# Fitting a nanobody to a rhodanese homology domain

How can one binder cover exposed hydrophobic side chains while also accommodating the positive and negative charges beside them? This site on a rhodanese homology domain from Clostridium poses that problem, since its largely helical surface mixes phenylalanine, isoleucine and methionine with arginine and glutamate. All structures and outcomes here are computed by a predictive model, and none is measured in a lab.

Target sequence: MNSLTSDEMTIKADDLDKLIDKINLIDIREDYEYDEGHVKGAKNIPMNDLIQEPEEYLDINEKYYIICHSGRRSDFTCRILRDAGYNVVDVLYGTEGYPGDLEIE

Starting nanobody: QVQLVESGGGLVQPRGSLRLSCAASGFVSSIFEISWYRQAPGKEREMVSTILIRGNFTNYSDSVKGRFTISRDNAKNTVYLHMNSLKPEDTAVYYCNAQTDYEDPWGQGTQVTVSS

The two are predicted to dock like this:
């Protein structure tokens, strides 16, 4: 039942569809992974770019959901971003664990 | 699978230097991050330094900042820990750890001993 106002640090990929139209979803995979298929509405910002210059991509006052392939890159990334003061939710199990259709751009 | 092999440990005098190596083999393209950890007798394993395999991100624990430098040679699939100004409290088994999409392999460890 936790929604957009939740302080949750994580959400399972298979729970993501309940929120998909209401969240800022960031896919931190490499561009070729994103191009092969991604969750609807996700913006691609590769992990190394996001970690090095988070202020170029993120508003400190906004909440972001971070997704990768399996959940491991997003776990690492969220730890760093939280230490820098950003409000981020780690999407567990990544696109691999996402049950819906993936978009191709 | 990914395998990690540490080397370069040994006995060194205080204020001395050592270079540790972490050589990765196997499914190395899946690695996104390598870290050095250390564990002294009777203590918990602690992070020493972290490096991303792509980009320029590195991180250090406060206890080693300014004395240790982490670097990588992607052509050799090897990460280095350059340890300078060594102190007796740096004595520990040093382990490398990798993060991949599916597993977090550890190396066997290499002993660093700083004599008093």
């Amino acid at each position: 039942m936790n929604s957009l106002t939740s302080d949750e640090m994580t959400i399972k990929a298979d729970d993501l569809d309940k929120l998909i139209d209401k969240i800022n979803l960031i896919d931190i995979r490499e561009d070729y992974e994103y191009d092969e298929g991604h969750v609807k509405g996700a913006k691609n910002i590769p992990m190394n770019d996001l970690i090095q210059e988070p202020e170029e991509y993120l508003d400190i006052n906004e909440k972001y959901y971070i997704i990768c392939h399996s959940g491991r890159r997003s776990d690492f990334t969220c730890r760093i971003l939280r230490d820098a003061g950003y409000n981020v939710v780690d999407v567990l199990y990544g696109t691999e664990g996402y049950p819906g259709d993936l978009e191709i751009e | 699978q990914v395998q990690l092999v540490e080397s370069g440990g040994g006995l060194v005098q205080p204020r001395g230097s050592l270079r540790l190596s972490c050589a990765a083999s196997g499914f190395v393209s899946s690695i996104f991050e390598i870290s050095w950890y250390r564990q002294a007798p009777g203590k918990e394993r602690e992070m020493v330094s972290t490096i991303l395999i792509r980009g320029n991100f590195t991180n250090y624990s406060d206890s080693v900042k300014g004395r240790f430098t982490i670097s990588r040679d992607n052509a050799k699939n090897t990460v280095y820990l350059h340890m300078n100004s060594l102190k007796p409290e740096d004595t520990a088994v040093y382990y490398c750890n990798a993060q991949t999409d599916y597993e977090d392999p550890w190396g066997q460890g290499t002993q660093v001993t700083v004599s008093s």

Each design is made from and compared with the baseline, the best sequence so far. Substitutions are always in the binder.

## G55P

What happens when proline replaces G55, a CDR2 residue that only grazes the target's N48 and Q52? The calculation strongly disfavors it, and the baseline stays. No reliable pose emerges, perhaps because the loop needs a backbone shape that glycine allows and proline forbids.

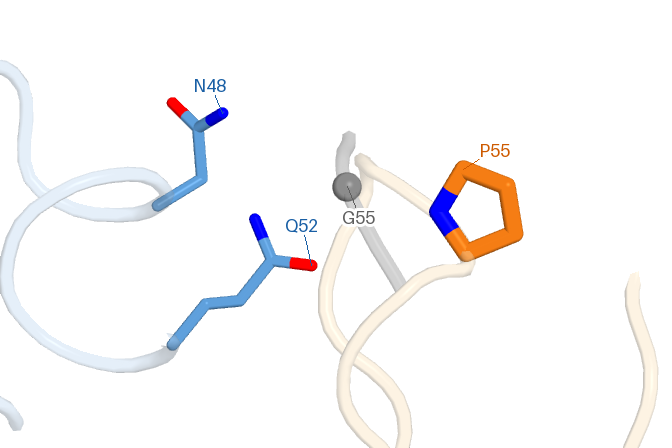
G55P is laid onto the earlier pose near target N48 and Q52, with the old side chain gray, the new one orange and target residues blue. Each close-up shows one of several predicted models, with close polar atoms joined by dashes; the description keeps to bonds found in a majority of the models.

## F32D + N56L

In CDR1, F32 rests against target M47, R72, R73 and F76, while N56 in CDR2 has a backbone hydrogen bond with target Q52. Can aspartate and leucine take their places? Predicted binding is greatly reduced, and both are dropped. The complex cannot be modelled with confidence. Trading a broad aromatic contact for a small charge is a plausible cause, though N56L may contribute.

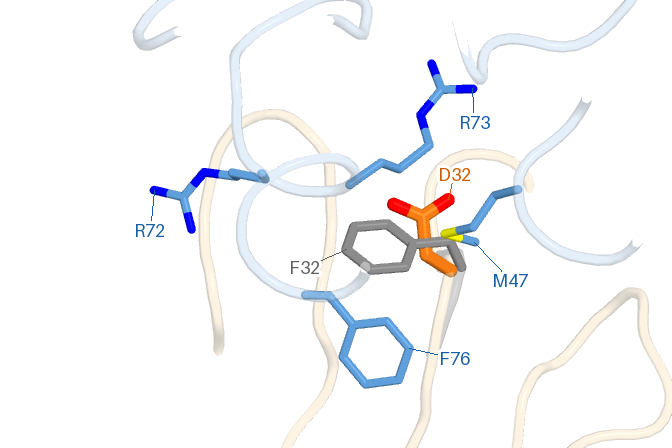
F32D is overlaid on the earlier pose among target M47, R72, R73 and F76.

## F57Y

F57 in CDR2 lies against the target's I51 and I80. What does adding a hydroxyl to its ring do? The design is superior by the score and becomes the baseline. Y57 keeps both isoleucine contacts, while binder D101 loses a backbone hydrogen bond to target R72. These contacts do not explain the gain.

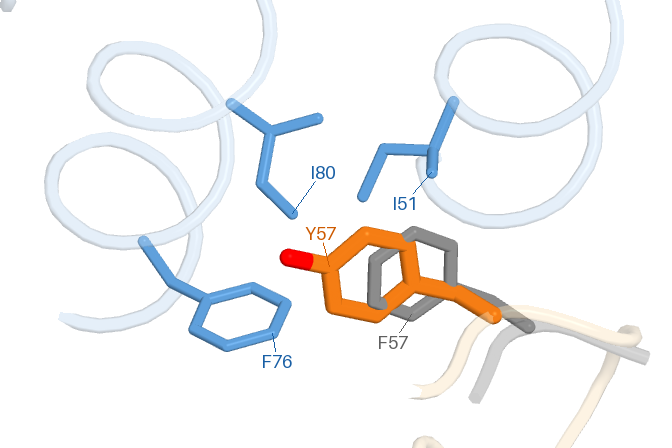
F57Y is shown with target I51, F76 and I80.

## Y57I + D104N

Y57 covers those two isoleucines, and D104 in CDR3 forms a salt bridge with target R72. How do a branched aliphatic side chain and a neutral amide compare? They are disfavored by the calculation, and neither is kept. I57 meets target Q52 instead of the isoleucines, N104 makes only a hydrogen bond to R72, and binder T50 loses contact with target F76. Either the altered packing or the missing charge could be responsible.

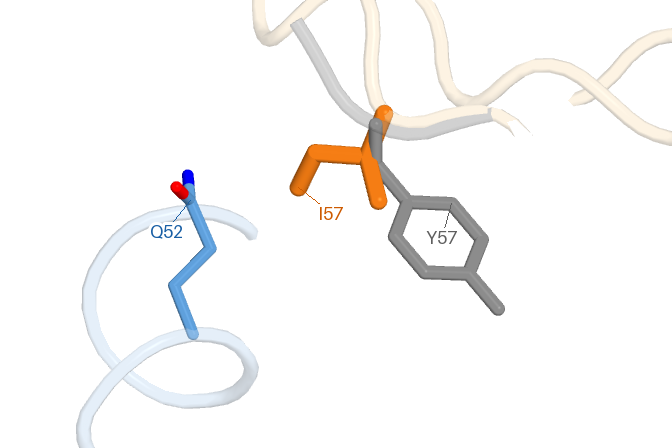
Y57I appears beside target Q52, with the old binder laid onto the new pose.

## G55H

Would histidine suit position 55, where glycine sits at the edge of the interface near target N48 and Q52? The result is far inferior by the score, so glycine stays. Again there is no trustworthy pose. Histidine lacks proline's backbone constraint, which suggests that this turn needs glycine's small size or unusual flexibility.

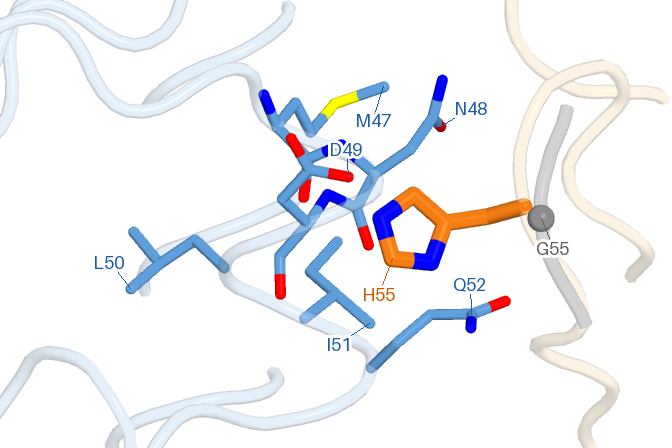
G55H is superimposed on the earlier pose beside target residues M47 through Q52.

## T100S

T100 in CDR3 has a backbone hydrogen bond with target R72. Does its methyl group matter? Predicted binding is essentially unchanged with serine, and the baseline keeps threonine. S100 makes the same bond, consistent with a contact that depends little on the side chain.

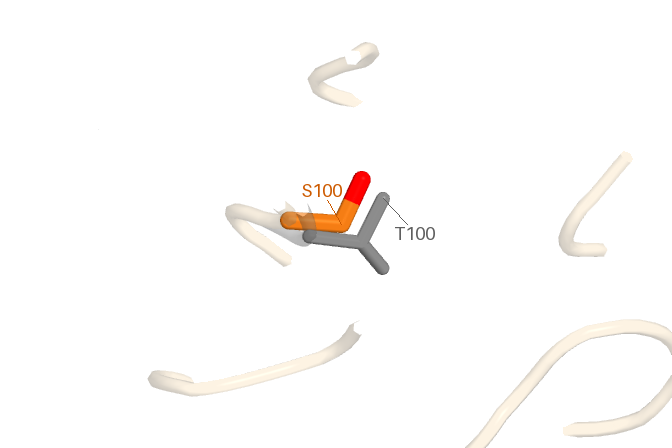
T100S is shown with no target residue close enough to draw.

## D104E

What follows if D104, the salt-bridge partner of target R72, keeps its charge but grows by one methylene? The calculation favors the change, and E104 is carried forward. Yet the glutamate only brushes R72, whose backbone hydrogen bond switches from binder T100 to D101. A small rearrangement of CDR3 may therefore account for the gain.

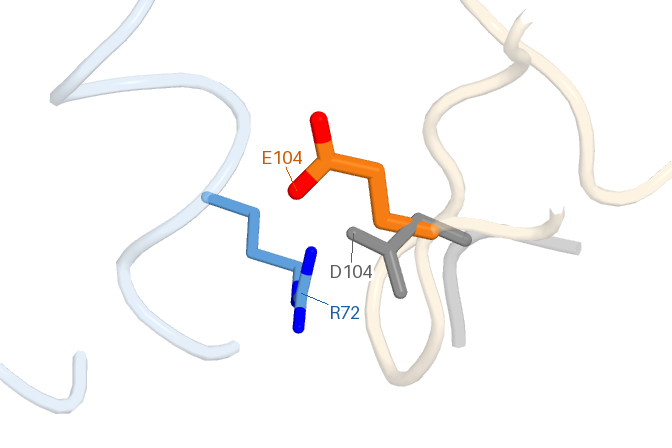
D104E is shown next to target R72.

## F32W + E33Y + Y102D

Binder F32 touches target M47, R72, R73 and F76, and binder E33 also leans on F76. In CDR3, Y102 packs against target H69 and E96 and hydrogen-bonds to both. What comes of enlarging the first two and making the third an acid? Predicted binding is reduced, and the baseline stands.

W32 now meets target E30 and R73, Y33 stays on F76, and D102 scarcely reaches R72. Binder Y57 gains contact with F76, and E104 forms a salt bridge to R72. Losing the contacts of Y102 may be costly in this setting, but no substitution is isolated.

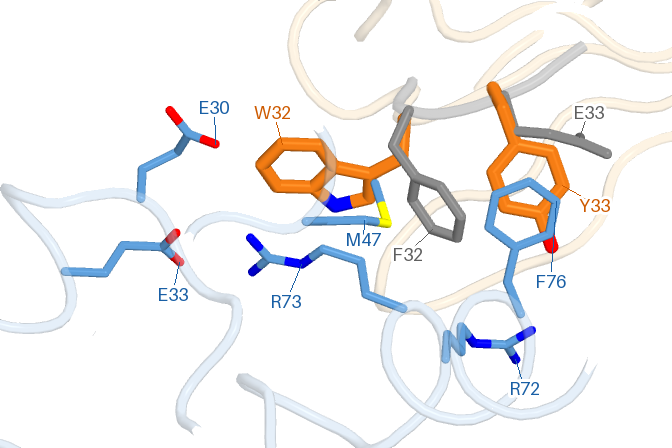
F32W + E33Y is shown with target E30, E33, M47, R72, R73 and F76.

## Y57S

Y57 lies on target I51 and I80. Can serine, a hydroxyl without the ring, do its job? The calculation disfavors it heavily, and tyrosine remains. No dependable pose is found, probably because serine is too small and polar to cover this patch.

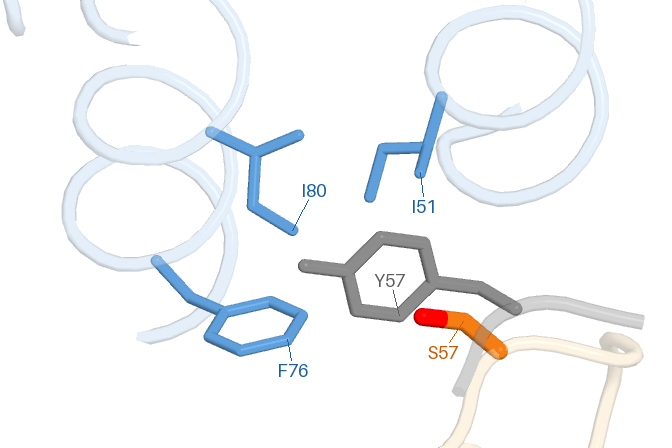
Y57S is shown with target I51, F76 and I80.

## F32W + E33Y + L52T

Binder F32 still contacts target M47, R72, R73 and F76, with binder E33 also on F76. What if the same CDR1 pair comes with threonine in place of L52, a CDR2 residue touching target I51 and F76? Predicted binding improves, and all three enter the baseline.

W32 lies against target E30 and R73, while Y33, T52 and Y57 gather around target F76. Target R72 gains packing from binder Q99 and a backbone hydrogen bond with Y102. The smaller T52 may make room for the aromatic rings, but the earlier triple also differs at 102, so the credit cannot be assigned.

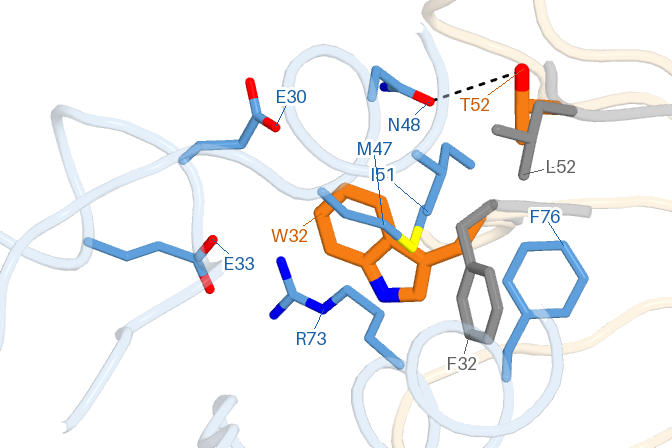
F32W + L52T is shown with target E30, E33, M47, N48, I51, R73 and F76.

## R54L + G55M + T100V

R54 and G55 make only glancing contact with target N48, as T100 does with target R72. How do hydrophobic side chains fare at these margins? The design is far inferior by the score and is discarded. It yields no convincing pose. The loss of G55 is the natural suspect given the proline and histidine results, although the other two substitutions are not cleared.

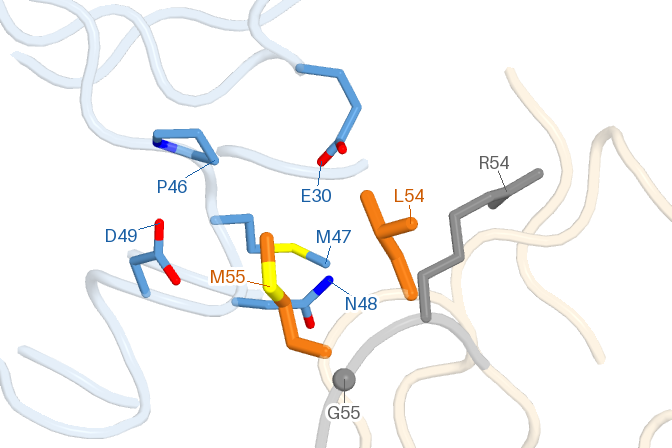
R54L + G55M is laid onto the earlier pose near target E30, P46, M47, N48 and D49.

## Y57S with W32, Y33 and T52

Y57 now contacts target I51, F76 and I80 and has a backbone hydrogen bond with Q52. Does serine behave differently among these new neighbors? Predicted binding again drops sharply, and Y57 is retained. S57 touches target I51 and hydrogen-bonds to the backbone of N48, but reaches neither F76 nor I80. The polar bond apparently cannot replace the ring's coverage.

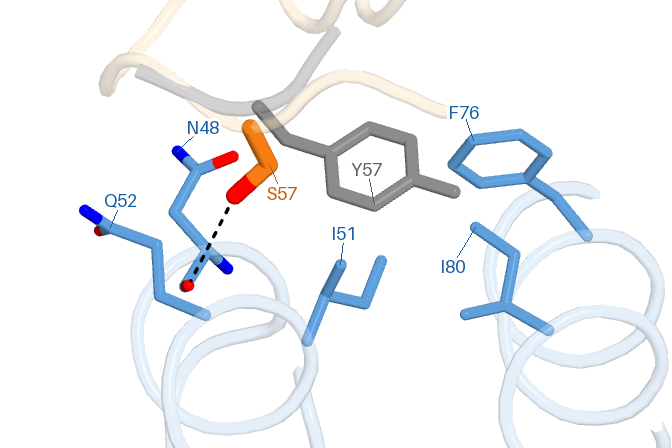
Y57S is shown among target N48, I51, Q52, F76 and I80.

## I34V

I34 in CDR1 has no persistent contact with the target. Does trimming it to valine matter? The two designs are about level by the score, and isoleucine stays. V34 makes no lasting contact either, and the nanobody seems to tolerate the missing methyl group.

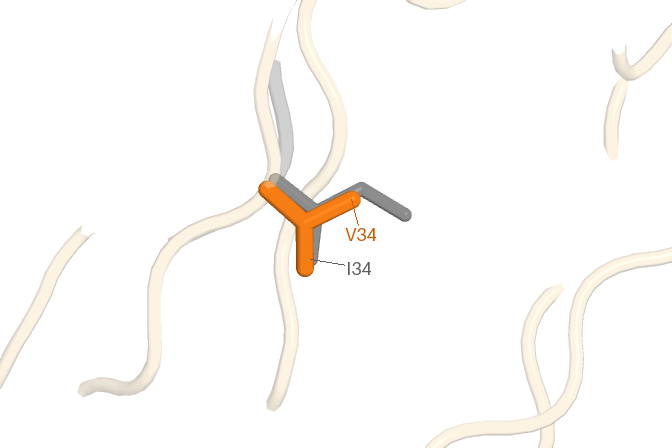
I34V is shown with no target residue within drawing range.

## Q99V + Y102D

Q99 in CDR3 rests on target R72. Y102 hydrogen-bonds to target H69 and E96, packs against E96 and has a backbone hydrogen bond with R72. What do valine and aspartate do here? The pair is favored by the calculation and becomes the baseline.

V99 stays on R72, and binder E104 gains both packing and a salt bridge there. D102 gives up the tyrosine's contacts and sits near the like charge of target E96, while Y57 loses its bond to target Q52. A better fit around R72 may outweigh these costs, but neither substitution is tested alone.

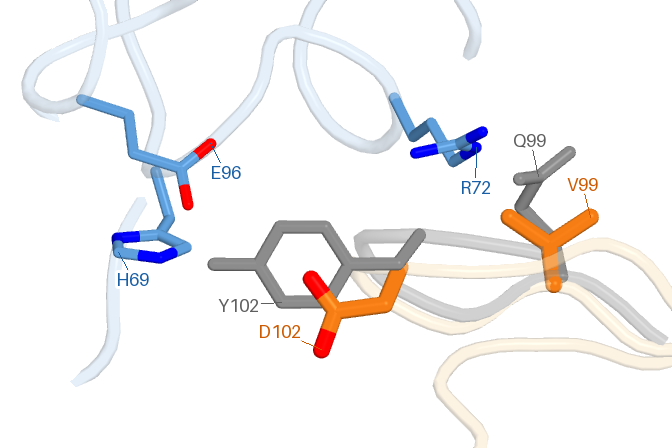
Q99V + Y102D is shown with target H69, R72 and E96.

## V28T

V28 in CDR1 makes no stable contact with the target. What is the effect of threonine, similar in shape but polar? Predicted binding is reduced, so valine stays. T28 also lacks a stable contact, but binder R54 trades its backbone hydrogen bond with target N48 for a salt bridge with E30, and D102 is no longer close to target E96. These shifts do not clearly explain the loss, which may reflect a change in loop shape.

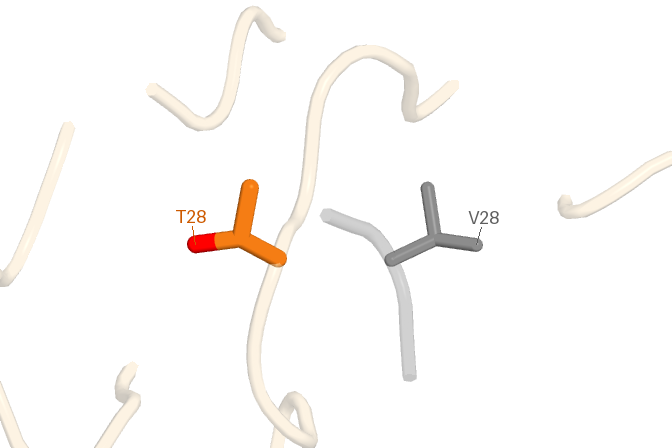
V28T is shown with the old binder laid onto the new pose and no target residue near enough to draw.

## S29D

Neighboring S29 also has no regular partner on the target. Does a negative charge here change anything? The calculation shows no clear preference, and serine is kept. D29 finds no steady partner either and presumably faces solvent.

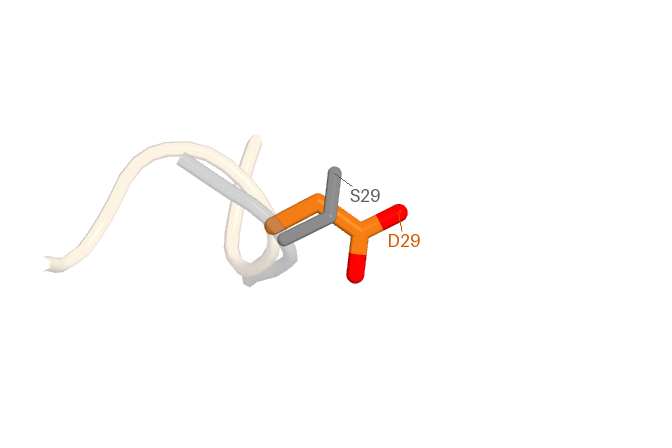
S29D is shown with no target residue close enough to include.

## What this target asks of a binder

The best design combines F32W + E33Y + L52T + F57Y + Q99V + Y102D + D104E. It is far superior to the start by the score, and its interface is predicted with confidence.

Final sequence: QVQLVESGGGLVQPRGSLRLSCAASGFVSSIWYISWYRQAPGKEREMVSTITIRGNYTNYSDSVKGRFTISRDNAKNTVYLHMNSLKPEDTAVYYCNAVTDDEEPWGQGTQVTVSS

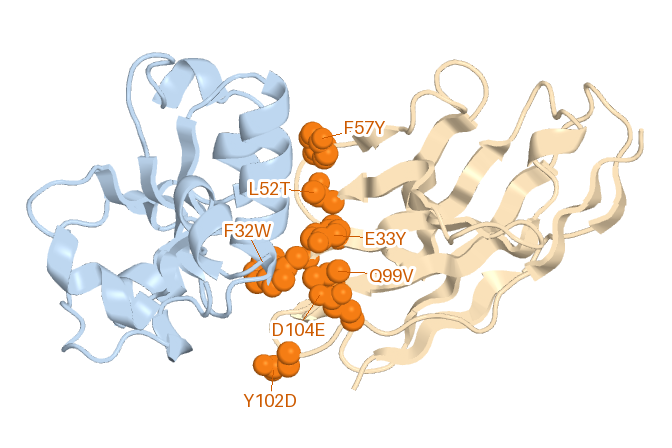
The final complex shows the target in pale blue and the binder in pale orange, with side chains that differ from the start as orange spheres.

The predictions favor an aromatic ring at binder position 57, with tyrosine the best of those tried, over target I51, F76 and I80. Binder Y33 and the small T50 and T52 also surround F76, while W32 lies against target E30 and R73. W32, Y33 and T52 are supported only as a set.

At the charged end, the favored CDR3 pairs acids with the target's arginines. D101 forms a salt bridge to R73 and backbone hydrogen bonds with S70 and R72, while E104 pairs with R72 and V99 packs against it. D102 is favored only in the design that also carries V99.

The predictions argue against replacing G55 or removing the ring at 57. They also disfavor threonine at 28, despite its lack of steady contact, and, less certainly, a small acid at 32.